The binder covered a patch of helices and adjoining loops on UPF0340 protein GK3370 from Geobacillus kaustophilus, where nonpolar side chains and exposed backbone lay among charged residues. The binder itself was a 63-residue minibinder that presented two helices to this surface. Nothing here rests on binding measurements; every structure and outcome was predicted.

Target sequence: MTEWRQQWQAILHEFRKQAPLGRGDVVVIGCSTSEVLGERIGTAGSMDVAAMLFAELDAWRRETGIALAFQCCEHLNRALVVERETAKTHGLEIVSVVPVPKAGGAMAAYAYRKFADPVVVEAIRADAGIDIGHTLIGMHLKPVAVPVRVSVKHIGSACVTLAKTRPKLIGGARAVYSLENPNDSCSF

Starting binder, the first running best: GEERARIQRKYARSMKQYRLVQAELRRAEEAGREDDKEFIKYLKAFLADFRQELKELKAMLDQ

Backbone model:
Amino acid sequence: MTEWRQQWQAILHEFRKQAPLGRGDVVVIGCSTSEVLGERIGTAGSMDVAAMLFAELDAWRRETGIALAFQCCEHLNRALVVERETAKTHGLEIVSVVPVPKAGGAMAAYAYRKFADPVVVEAIRADAGIDIGHTLIGMHLKPVAVPVRVSVKHIGSACVTLAKTRPKLIGGARAVYSLENPNDSCSF
Amino acid sequence: GEERARIQRKYARSMKQYRLVQAELRRAEEAGREDDKEFIKYLKAFLADFRQELKELKAMLDQ
């Protein structure tokens, strides 16, 4: 477990330097504890992995004010576990489901247990994301997702991918915003 | 006041999740599948840790 914690800490350290996030920002977390465990699939270690991953994320949340959204497994349509305040602030519709390990996944069920006022929402447009074990978090990222590269690429057996987001690019030399002078509105 | 109400809502939701995971464990034990042996161990650990959290929440409400 110590090696996996060190990998996770290194990933988060580098990610935070490249994606400085704070209050008002949402980070989506997708995690397959099975992928982290790899050949140890079916052991009791899934809760220990979830707890280790959550502890570092929760510390980041307390330090910066980011909101966390934990993606459930496919059985719950990859819905998100969030704090109620996050759903309220972002205008998200709360749905009636309680994630459990078999129908939610180990990470999402753990987060639901640990959150002060947990709710589930079907979708979110997160400002950044961390995908541990190919969980397809892209369905919950704001366009445009921008890959973030870090030196540590795995936690245990799980491949880790990271994204921040940026506003869509619009305009260009041929963009027209006014019939009289196409560049007037863009020159400011 | 508002802190106590928040803790009370958390306790109620946690109890609901706890009972659902208990039911999940009972179903797995009754099925008796060899493939579920490690999953059953996981659920027992989850519930044991969760019971401690529930006791802590209850103690806060009893203050």

Swaps always refer to binder positions.

## Design 1: D49E

Predicted affinity with D49E fell far below that of the running best. On helix 2, D49 had lain against target M47 and formed a salt bridge with target R113. Glutamate kept the charge and added a methylene, but the complex could not be modelled reliably, leaving the loss unexplained.

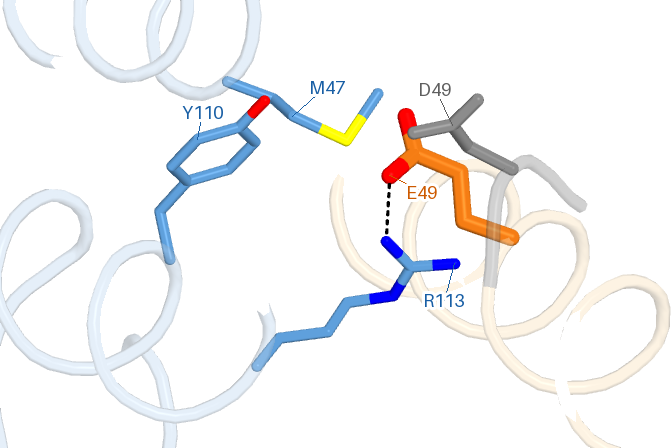
D49E beside target M47, Y110 and R113, with the old side chain gray, the new one orange and target residues blue. In every panel, a dashed line is a polar contact in that particular model; the text follows the consensus of the predictions, so the two can differ.

## Design 2: Q17D+L43M+D49E

With Q17D+L43M+D49E in place, modelled engagement of the target was far worse than for the running best. Q17, on helix 1, had hydrogen-bonded to the backbone of target P99 and A109, while L43 on helix 2 had touched target P101. No dependable pose emerged, and since D49E alone had been damaging, the other swaps could not be judged.

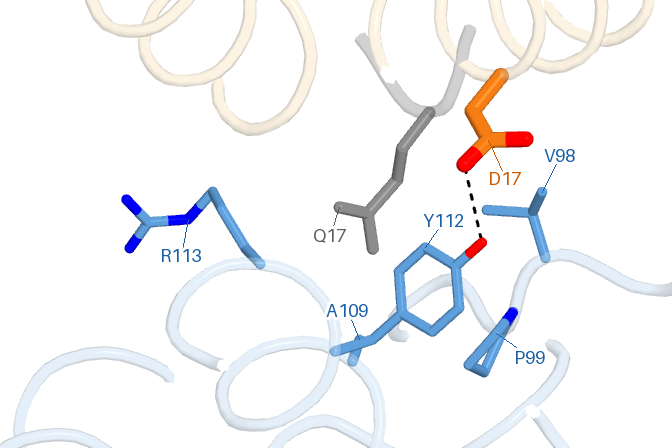
Q17D among target V98, P99, A109, Y112 and R113.

## Design 3: K16V+E24W+F50W

Computed binding deteriorated sharply after K16V+E24W+F50W. Binder K16, E24 and F50 had rested against target V98, K102 and R113, respectively. Two bulky tryptophans may have been hard to accommodate, but the binder's placement was uncertain and no single swap could be blamed.

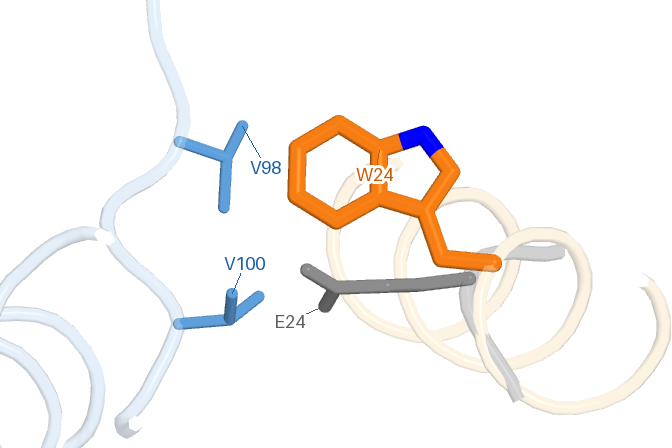
E24W near target V98 and V100, with the old binder laid onto the new pose.

## Design 4: E53Q

When the binder took on E53Q, the predicted result was a large loss of binding. E53, on helix 2, had formed salt bridges with target R113 and K114. Neutral glutamine cannot pair charges in this way, a plausible cause, although no trustworthy pose was available to show it.

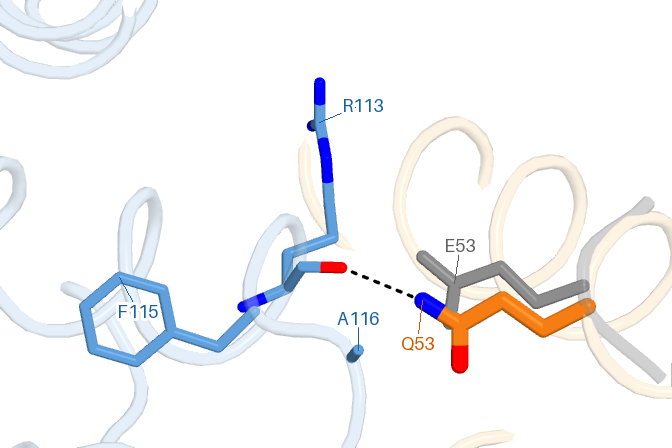
E53Q near target R113, F115 and A116, with the old binder superimposed on the new pose.

## Design 5: F50S

Relative to the running best, F50S greatly strengthened the predicted association. The phenyl ring on helix 2 had pressed against target R113, which serine only grazed. Binder R6 gained a hydrogen bond to the backbone of target A116 and contact with target D117, while binder V21 left target P101. The ring may have crowded R113, so that removing it let the helices settle differently. This design became the running best.

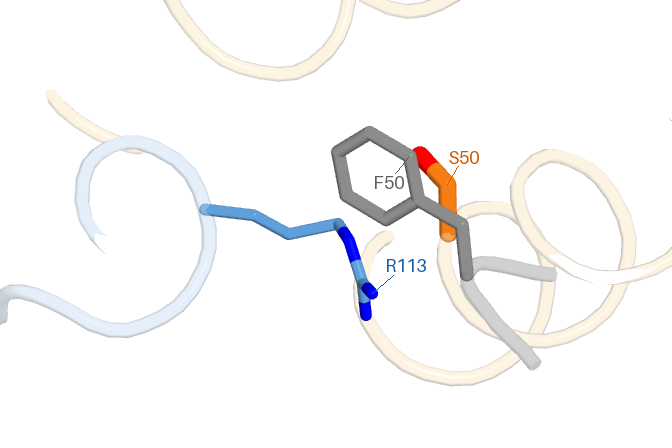
F50S beside target R113.

## Design 6: R13I

Predicted affinity with R13I was greatly diminished versus the running best. Isoleucine kept this helix 1 position against target Y112 and P118 but could not reproduce arginine's hydrogen bond to the P118 backbone. Binder R6 also lost its hydrogen bond to target A116 and contact with target D117, suggesting that this end of the helix had been displaced.

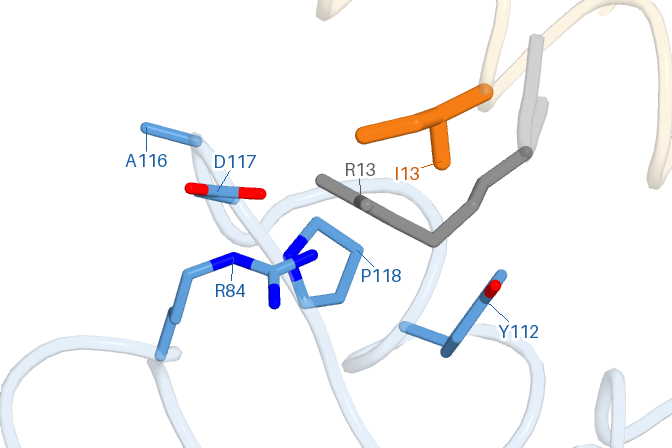
R13I among target R84, Y112, A116, D117 and P118.

## Design 7: E38G

With E38G in place, the target was predicted to be engaged slightly less well. E38, on helix 2, had leaned on target T43, whereas glycine only skimmed target G42, T43 and A44. Binder R6 lost its hydrogen bond, though a new salt bridge between binder D49 and target K114 may have limited the cost.

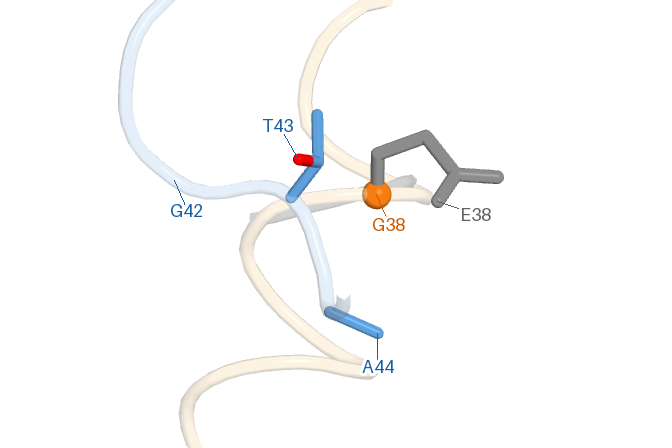
E38G beside target G42, T43 and A44.

## Design 8: R6Y+E53Q

Modelled binding after R6Y+E53Q remained comparable to the running best, but in a different pose. Position 6, on helix 1, exchanged target A116 and D117 for target R62, and Q53 replaced the salt bridges with a hydrogen bond to target K114. The altered pose made this weak evidence that E53 was dispensable, and neither swap was kept.

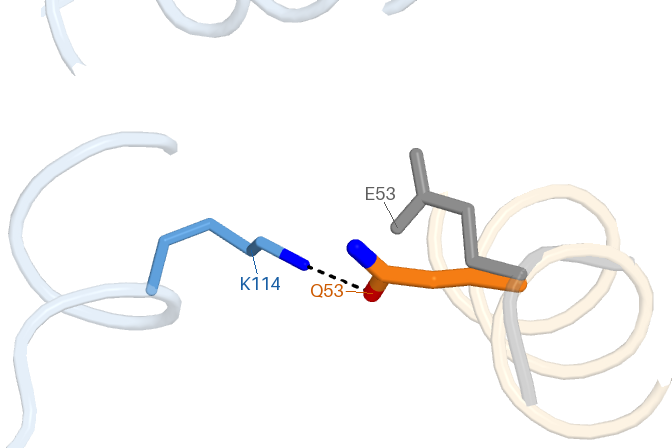
E53Q beside target K114, with the old binder overlaid on the new pose.

## Design 9: K10I

Giving the binder K10I resulted in a large predicted loss of binding. From helix 1, K10 had hydrogen-bonded to the backbone of target Y112, R113 and F115; isoleucine merely brushed target A116. A lysine amine suits a cluster of backbone carbonyls, and the loss probably arose because isoleucine offered neither the reach nor a donor.

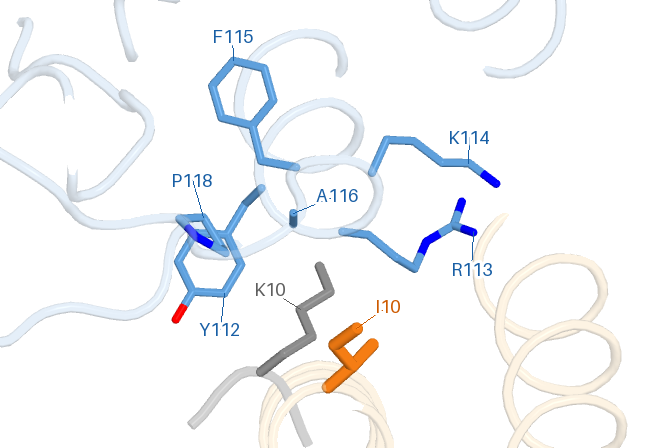
K10I among target Y112, R113, K114, F115, A116 and P118.

## Design 10: R13T

Computed affinity increased slightly following R13T, with the running best as reference. Threonine stayed against target Y112, gave up target P118 and removed a positive charge near target R84. Isoleucine had also removed that charge, so relief of repulsion was not a sufficient explanation; the smaller, polar threonine may have achieved it without disturbing neighbouring contacts. R13T was carried forward.

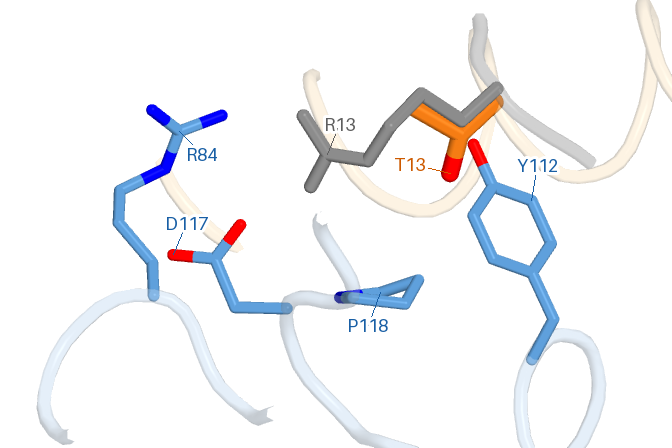
R13T among target R84, Y112, D117 and P118.

## Design 11: D35E+D49E

Relative to the running best, D35E+D49E slightly strengthened the modelled association. Position 35, on helix 2, had no persistent target contact before or after. E49 kept the salt bridge to target R113 and also reached target M47, which may have helped, although the swaps were not separated here. Given its cost in the starting binder, D49E appeared to depend on the surrounding sequence. Both swaps were kept.

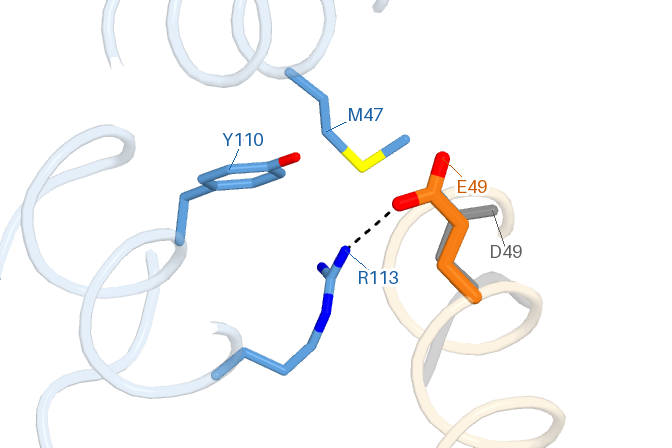
D49E beside target M47, Y110 and R113.

## Design 12: E38D+A45L+F46W

Predicted affinity with E38D+A45L+F46W improved slightly over the running best. Along helix 2, D38 still met target T43, while L45 only skirted target A44 and M47, although alanine had rested on M47. W46 retained target M47 and R113 but lost target A109. These contacts did not explain the gain. All three swaps entered the running best.

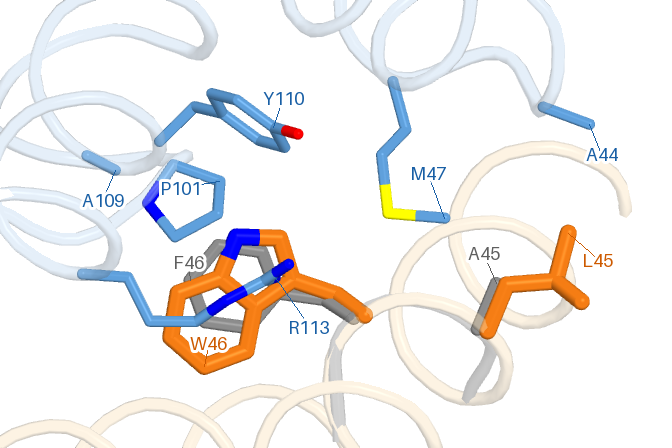
F46W and A45L among target A44, M47, P101, A109, Y110 and R113.

## Design 13: E49S

With E49S in place, computed engagement was worse than for the running best. Serine still touched target M47, but a hydrogen bond replaced the salt bridge to target R113, and binder E24 lost its hydrogen bond to the backbone of target K102. The arginine probably favored a charged partner at position 49.

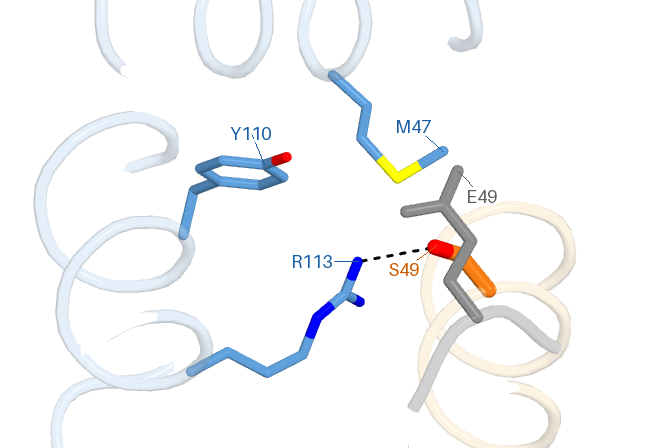
E49S beside target M47, Y110 and R113.

## Design 14: W46F

Predicted binding remained comparable after W46F. The restored phenylalanine kept target M47 and R113 and added target P101 and A109, while binder E49 lost its contact with M47. Either aromatic ring seemed adequate, suggesting that tryptophan alone had not produced the gain in design 12. The running best retained W46.

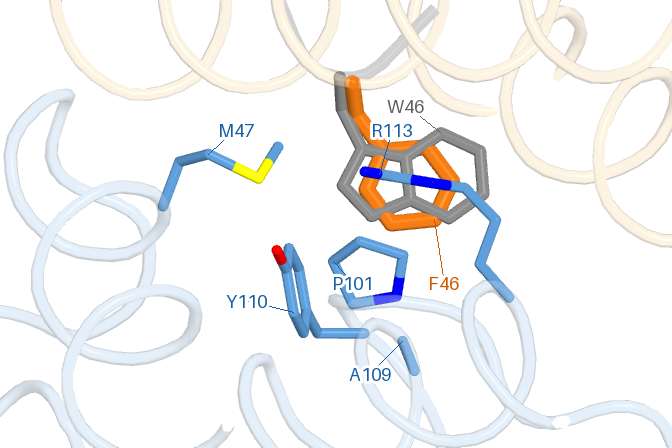
W46F among target M47, P101, A109 and R113.

## Design 15: Q17Y

When the binder took on Q17Y, the modelled result was a severe loss of binding. Tyrosine preserved the hydrogen bonds to the backbone of target P99 and A109 and added contact with target V100 and R113. However, binder R9 lost its salt bridge to target D117. The ring may have shifted helix 1, at a cost that the added local contacts did not repay.

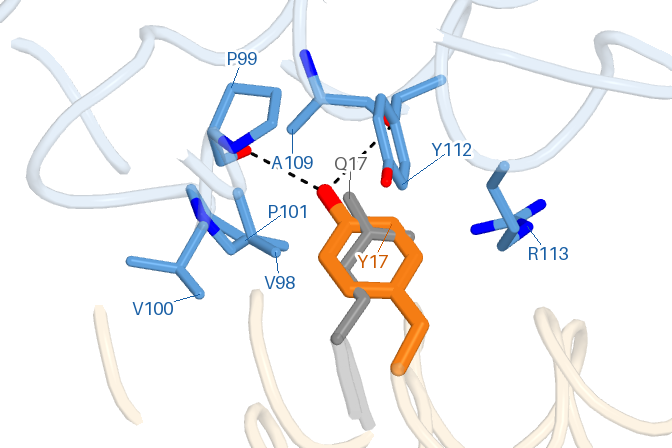
Q17Y among target V98, P99, V100, P101, A109, Y112 and R113.

## Design 16: K16A

Computed affinity was maintained following K16A, with the running best as reference. K16, on helix 1, had lain against target V98, whereas alanine made no lasting target contact. That interaction therefore appeared to contribute little. The swap was not carried forward.

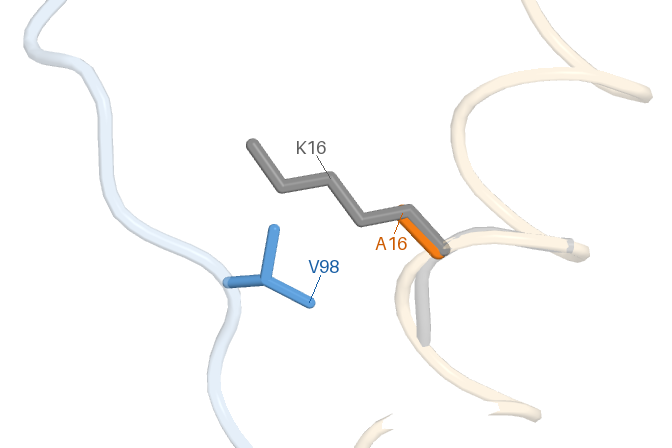
K16A beside target V98.

## The overall best and its interface

Design 12 was the overall best, predicted to bind far better than the start and modelled with a confident interface. It carried R13T+D35E+E38D+A45L+F46W+D49E+F50S, with F50S supplying the only large step up.

Final sequence: GEERARIQRKYATSMKQYRLVQAELRRAEEAGREEDKDFIKYLKLWLAESRQELKELKAMLDQ

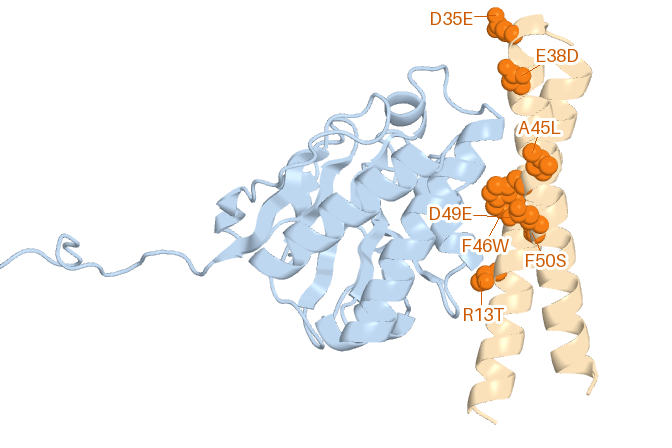
The whole final complex, with the target pale blue, the binder pale orange and side chains that differ from the start as orange spheres.

On binder helix 1, the predictions favored slender hydrogen-bonding side chains directed at the target's backbone: lysine at 10 for Y112, R113 and F115, and glutamine at 17 for P99 and A109. A small polar threonine suited position 13, while position 16 tolerated alanine. In the final model, binder R9 paired with target D117, and binder L20, V21, Y42 and L43 covered the target's nonpolar stretch from V98 to P101, though none of these was varied alone.

On helix 2, the predictions favored surrounding target R113 with an aromatic ring at 46, acidic side chains at 49 and 53, and a small serine at 50. They disfavored a bulky ring at 17 or 50, isoleucine at 10 or 13, removal of either acid's charge on its own and, mildly, glycine at 38.